Designing a nanobody against a DUF1330 domain-containing protein

The target is a DUF1330 domain-containing protein from Acinetobacter: MSAYVIFICKKLNSKVHFDQYNRLARAASKGFEIKPLAFYGQAVALEQIETEGVAILEFPNLEQAQAWYQSDAYQEAKKQRDLAGDYMVLITEGLNIPS

The starting binder is a nanobody, numbered sequentially along its chain: EVQLVESGGGLVQPGGSLRLSCAASGFNSSFYSFSWVRQAPGKGLEWIGRIDESGNTNYNPSLKSLVTISRDNSKNTLYLQMNSLRAEDTATYYCARVSPLGSGDGDNIGDEYDYWGQGTTVTVSS

Predicted starting complex, target first:
Amino acid sequence: MSAYVIFICKKLNSKVHFDQYNRLARAASKGFEIKPLAFYGQAVALEQIETEGVAILEFPNLEQAQAWYQSDAYQEAKKQRDLAGDYMVLITEGLNIPS
Amino acid sequence: EVQLVESGGGLVQPGGSLRLSCAASGFNSSFYSFSWVRQAPGKGLEWIGRIDESGNTNYNPSLKSLVTISRDNSKNTLYLQMNSLRAEDTATYYCARVSPLGSGDGDNIGDEYDYWGQGTTVTVSS
Repeated sequence: MSAYVIFICKKLNSKVHFDQYNRLARAASKGFEIKPLAFYGQAVALEQIETEGVAILEFPNLEQAQAWYQSDAYQEAKKQRDLAGDYMVLITEGLNIPS
Repeated sequence: EVQLVESGGGLVQPGGSLRLSCAASGFNSSFYSFSWVRQAPGKGLEWIGRIDESGNTNYNPSLKSLVTISRDNSKNTLYLQMNSLRAEDTATYYCARVSPLGSGDGDNIGDEYDYWGQGTTVTVSS
């Protein structure tokens, strides 16, 4: 059952740290099967949300998404994301879709 | 919708210079890294270089002295400046958007790019 990590950037405070985060996060993604589904495209805030951008990553399952997030490499990248902006981040399971 | 459109190709004499452009549209280009890649007739793809979101560049060592990649985020445009052109630089030149998880560095051209332009052809001939 696929899992999705959803990043909602409420406010981007530093492009320099954002770019550093993305460089480190790309490196931390090696060895994981990840499909980017959204990456800071046009986002339309409809109800009770503020956002300057949204990213969505698809993982094969919840365990892989959690392993990636908890990896030393990603947690190092996250230090830069914390400096880059105000984020809400969650992981959700997807539907079980037969192939 | 995402589009990358290369321009500036054509016929040039050996020793000449040429600047290629890549116009990006349908997305915010400031969030992405890009590479220039070329394909000589009958050959495989050859990575030229990459420019990241901050403007930092990395080049194929064999081409580094001949090329400069730049970007103008206000115009959503990437550039490839080529100097001292030789017959072996005859190729179709592509700009490619690096996937959010791709590095765009080195020779691994596989899944690291999610969109490609149609290419612009450069012919170096006397």

All structures and binding outcomes described here are computed predictions, not measurements.

1. Is G102Y predicted to enhance binding to the target? No, it reduces predicted binding sharply. Binder G102, in CDR3, only grazes target R26, and with tyrosine there the nanobody has no reliable placement. The site may lack room for a large ring, though no contacts confirm this.

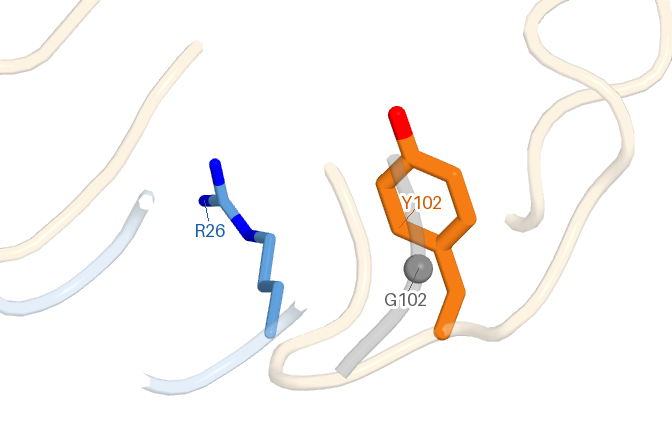
G102Y beside target R26, with the old side chain in gray, the new one in orange and target residues in blue. These views use one predicted model apiece and draw its polar contacts as dashes; the text counts only contacts that most of the models share.

2. Would G102E tighten or loosen the modelled grip on the target? Tighten it, and this mutant becomes the running best. Like the glycine, the glutamate only brushes target R26. A negative charge near that arginine may help, but no salt bridge appears, so the contacts leave the gain unexplained.

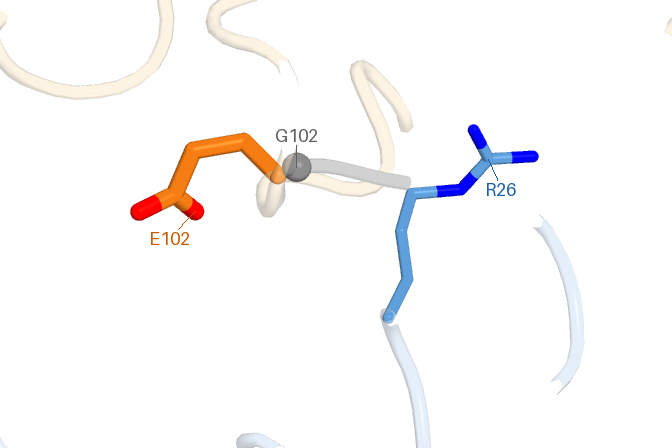
G102E beside target R26.

3. Would L101W be preferred over the running best for engaging the target? No, the running best is predicted to bind far better. Binder L101, in CDR3, rests against target I34 and L57, while the mutant finds no convincing position. This hydrophobic patch probably accommodates leucine more easily than a broad, rigid indole ring.

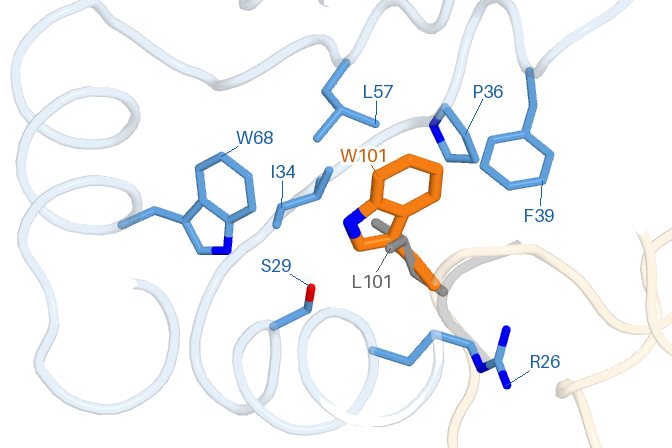
L101W among target residues including I34, P36, F39 and L57.

4. Does S30Y make a better, worse or equivalent binder? A worse one, by prediction. Binder S30, in CDR1, makes a backbone hydrogen bond to target K15. Tyrosine lies against that lysine but loses the bond, apparently a poor exchange.

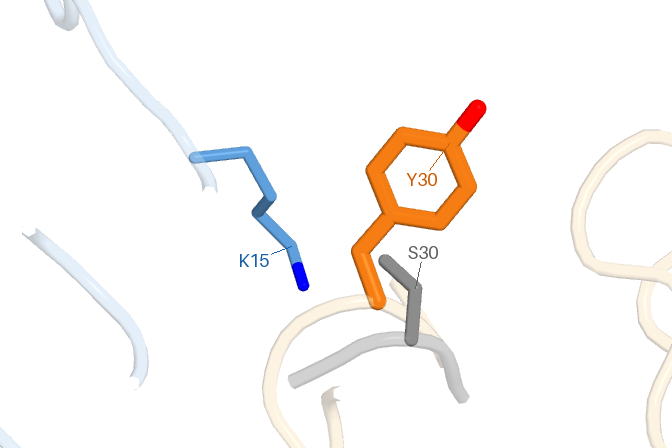
S30Y beside target K15.

5. Does D52K make the nanobody a weaker binder? No, predicted binding is about the same, and the running best keeps D52. This CDR2 aspartate forms a salt bridge with target R23, whereas lysine pairs with target D19 and sits near the like charge of R23. The nanobody shifts: its N28 gains hydrogen bonds to the backbone of target Y40 and E52, and its F31 meets target C9. Binder S30 and E53 lose their links to target K15 and R26, so gains and losses seem to cancel.

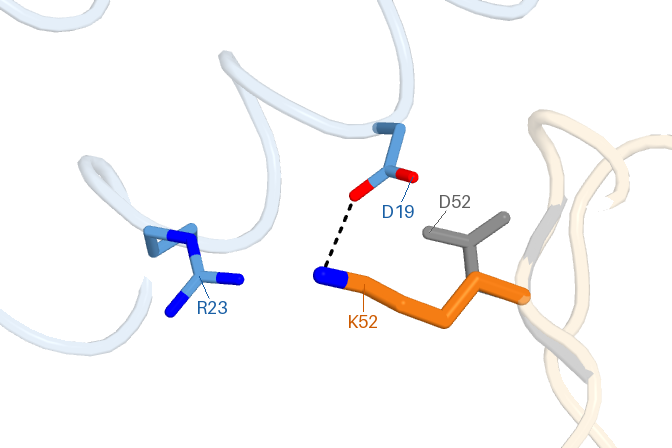
D52K near target D19 and R23, with the old binder laid onto the new pose.

6. Is S54W expected to enhance binding? No, predicted binding falls steeply. Binder S54, in CDR2, hydrogen-bonds to target D19, and the mutant cannot be placed with confidence. Tryptophan removes the hydroxyl and adds much bulk where a small polar group probably fits better.

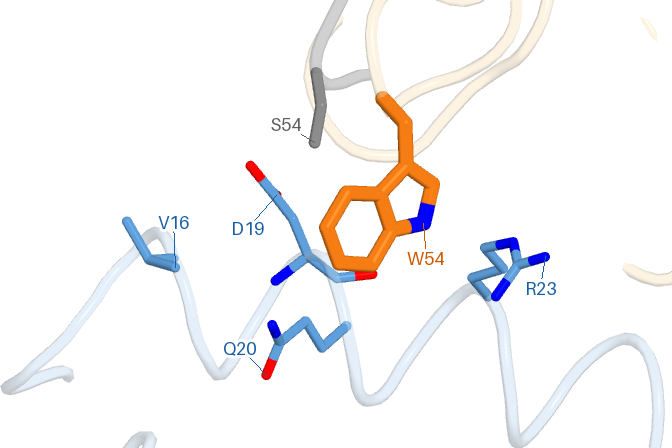
S54W near target V16, D19, Q20 and R23.

7. Would S30G + Y32N + L101F tighten or loosen the predicted grip? Loosen it greatly. Beforehand, binder S30 bonds to target K15, binder Y32 in CDR1 leans on target F39, and binder L101 meets target I34 and L57. Afterwards no dependable arrangement emerges. Disturbing both CDR1 and CDR3 may be too much, but no single replacement can be blamed.

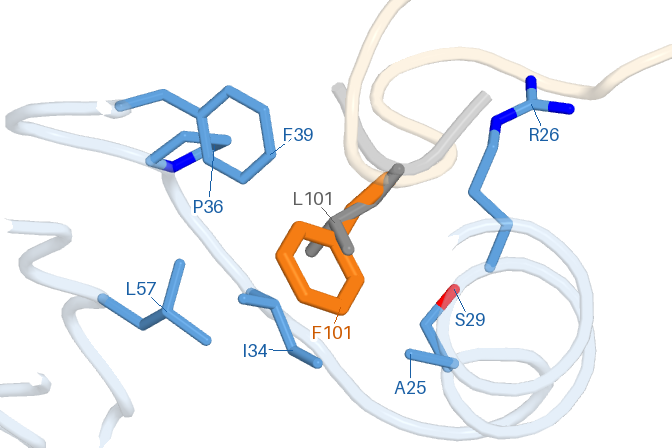
The L101F replacement near target I34, P36, F39 and L57.

8. Would E53M + L101W + N108D be preferred over the running best? No, the running best binds far better in the prediction. Binder E53, in CDR2, gives up the charge that pairs with target R26, while binder N108, in CDR3, has no lasting contact to lose. The mutant has no trustworthy placement. L101W does similar harm alone in mutant 3, so this says little about the other two replacements.

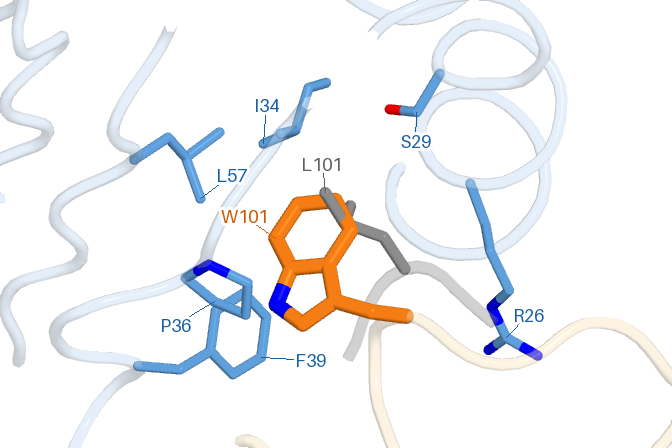
The L101W replacement near target R26, I34, F39 and L57.

9. Is Y32M a better, worse or equivalent binder? Worse, as modelled. Binder Y32 lies against target F39, and methionine touches both F39 and Y40. The nanobody moves, bonding its N28 to the backbone of target E52 and bringing its F31 against target C9 and L12. However, binder S30 loses its bond to target K15, and binder E53 its salt bridge to target R26. The aromatic ring may position CDR1 better than a flexible chain does.

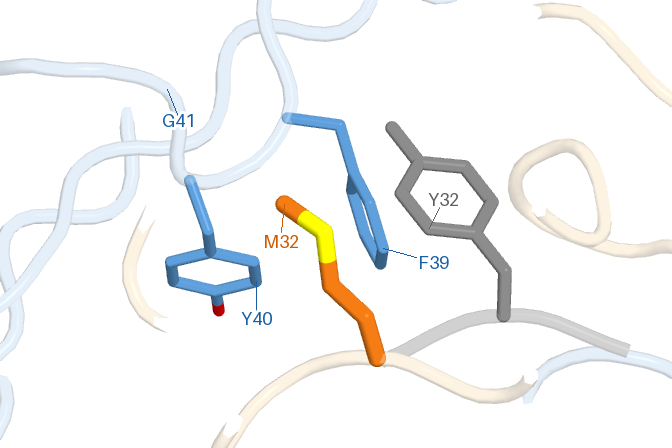
Y32M beside target F39, Y40 and G41.

10. Does D52F + E53M + L101F weaken the binder? Yes, it is predicted to be far weaker. The CDR2 salt bridges to target R23 and R26 both vanish. Binder F52 now rests on target D19, binder M53 on target K15, F18 and D19, and binder F101 on target P36, F39 and L57. The nanobody shifts, gaining contacts through N28 and F31, while its S30 and P100 let go of target K15 and P36. A nonpolar ring against charged D19 may be costly, but the three effects cannot be separated.

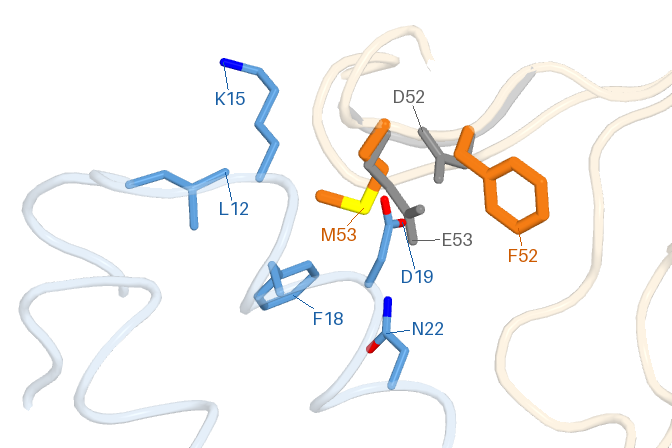
E53M and D52F near target K15, F18 and D19, with the old binder laid onto the new pose.

11. Does S30E + E53M + E112D enhance predicted binding? Yes, and all three join G102E in the running best. Binder E30 swaps serine's backbone bond to target K15 for a salt bridge. Binder M53 gives up the bridge to target R26, settles against target L12, K15 and F18, and makes a backbone hydrogen bond to target D19. Position 112, in CDR3, has no stable contact either way. Binder N28 also bonds to the backbone of target Y40 and binder F31 reaches target L12, though binder R50 nears the like-charged target R23. Charge pairing and hydrophobic burial plausibly help, but no replacement can be credited alone.

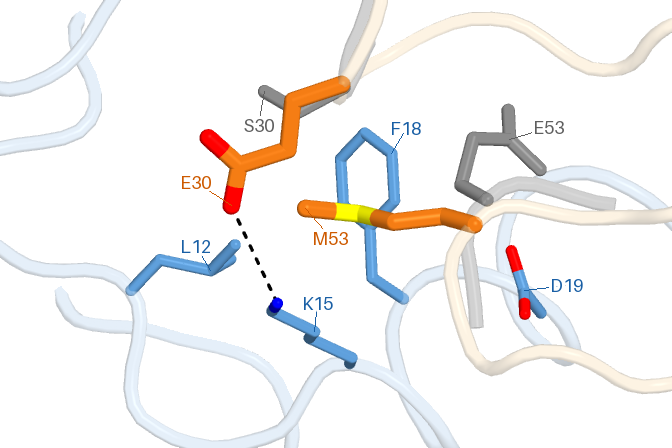
E53M and S30E near target L12, K15, F18 and D19, with the old binder laid onto the new pose.

12. Would D52K now tighten or loosen the computed grip? Loosen it. Binder D52 bridges to target R23 despite lying against the like-charged target D19. Lysine still touches D19, but this time forms no salt bridge. Binder D105 gains a bridge to target R26 and binder R50 no longer crowds target R23, apparently without repaying the loss. A replacement that is neutral in one design can thus hurt in another.

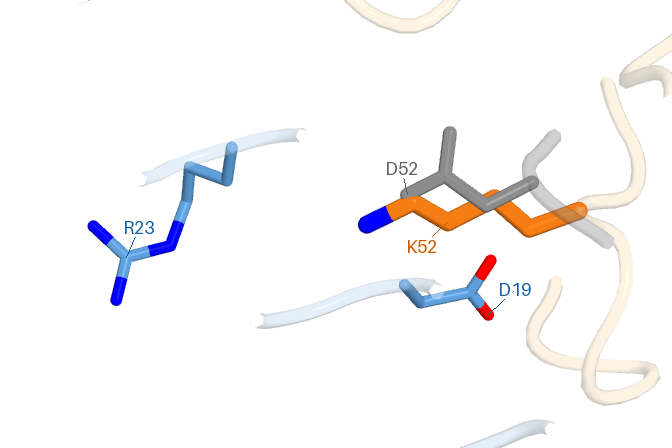
D52K beside target D19 and R23.

13. Would L101W be preferred over the current running best? No, the running best is expected to bind far better. Leucine contacts target I34, whereas tryptophan leaves it for target N22, A25, R26, S29, L57 and W68, with hydrogen bonds to N22 and R26. Binder Y32 also gains a bond to the backbone of target F39. These contacts do not explain the drop, although fitting the larger ring may strain the loop.

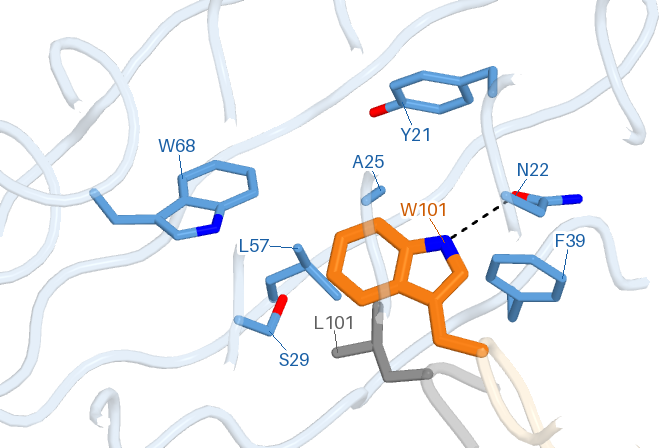
L101W among target residues including N22, A25, S29, L57 and W68.

14. Does S33Q + L101W + S103Q give a better, worse or equivalent binder? A far worse one, by prediction. Binder S33, in CDR1, has no persistent contact, binder L101 meets target I34, and binder S103, in CDR3, skims target R26. The mutant cannot be reliably positioned. L101W is the likeliest cause, given mutant 13, and the effect of the glutamines remains unknown.

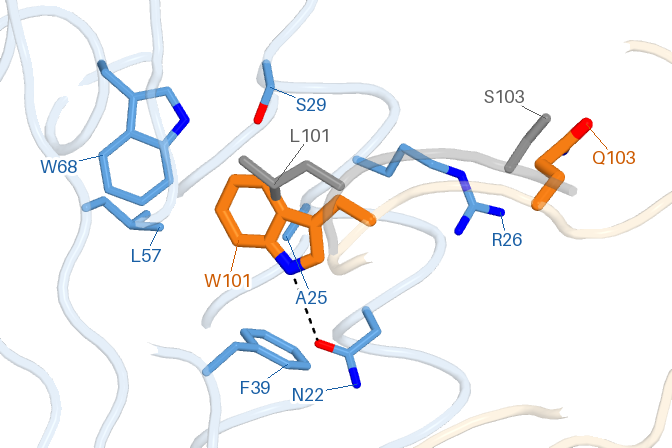
L101W and S103Q near target N22, R26, S29 and L57.

15. Does F31W make the nanobody a weaker binder? No, it is predicted to be stronger and becomes the running best. In CDR1, tryptophan nestles against target L12, F18 and Y40, just as phenylalanine does. The larger ring probably covers this hydrophobic patch more fully, outweighing the loss of the salt bridge between binder E30 and target K15.

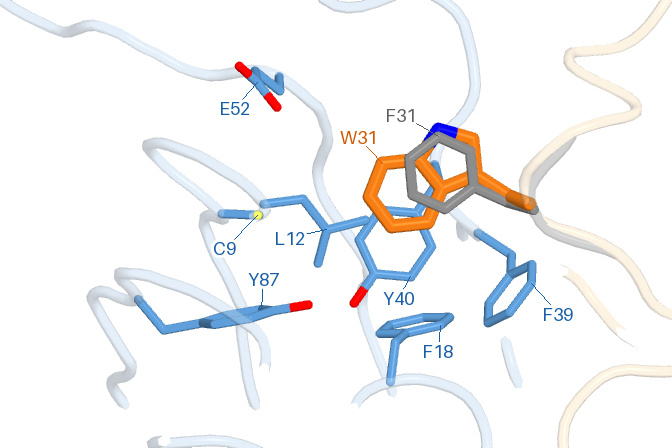
F31W among target residues including L12, F18 and Y40.

16. Is N28Y predicted to enhance binding? No, it reduces predicted binding, so N28 stays. This CDR1 asparagine hydrogen-bonds to the backbone of target Y40, while tyrosine instead lies on target G41 and Q42. That loop seems better served by a compact polar partner than by a ring.

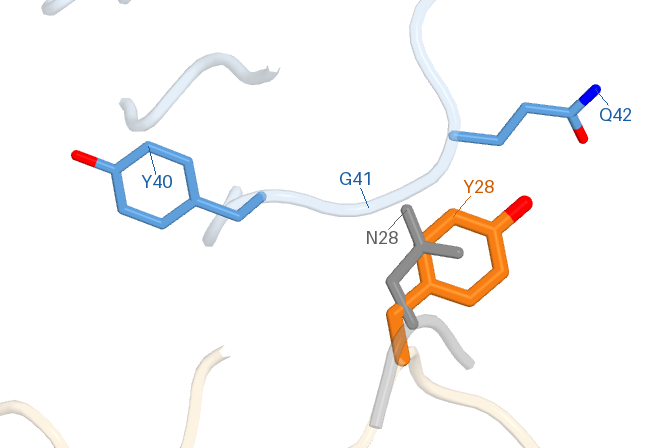
N28Y beside target Y40, G41 and Q42.

The best design overall carries S30E + F31W + E53M + G102E + E112D. It has a confidently modelled interface and is predicted to bind far better than the starting nanobody.

Its sequence is: EVQLVESGGGLVQPGGSLRLSCAASGFNSEWYSFSWVRQAPGKGLEWIGRIDMSGNTNYNPSLKSLVTISRDNSKNTLYLQMNSLRAEDTATYYCARVSPLESGDGDNIGDDYDYWGQGTTVTVSS

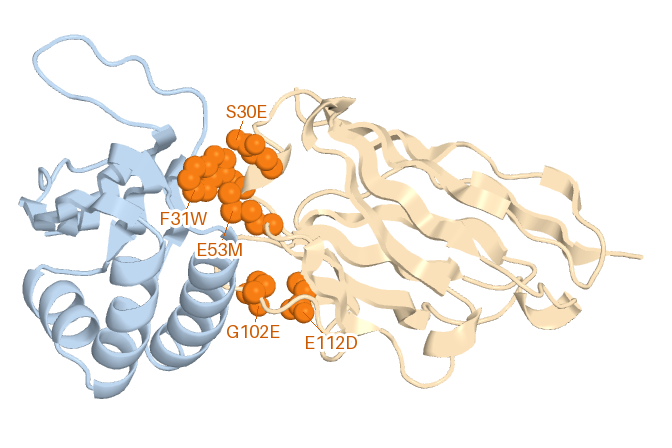
The whole final complex, with the target in pale blue, the binder in pale orange and side chains that differ from the start as orange spheres.

The predictions favor a binder that covers the target's hydrophobic patch around L12, F18 and Y40, with tryptophan at binder position 31 and methionine at 53 alongside it. Binder Y32, P100 and L101 cover target F39, P36 and I34, with an aromatic ring preferred at 32 and the moderate bulk of leucine at 101.

Around these patches, the predictions favor compact polar side chains: binder N28 for the backbone of target Y40, binder S54 for target D19, and binder D52 for target R23. Binder S103 rests against target R26, and glutamate is favored at neighboring position 102 for reasons that remain uncertain. Binder E30, M53 and D112 are supported only as a group.

The replacements to avoid are tryptophan at binder positions 54 and 101, tyrosine at 28, 30 and 102, methionine at 32 and lysine at 52. Among the single replacements, a larger ring improves predicted binding only at position 31, where an aromatic residue already sits on a hydrophobic surface.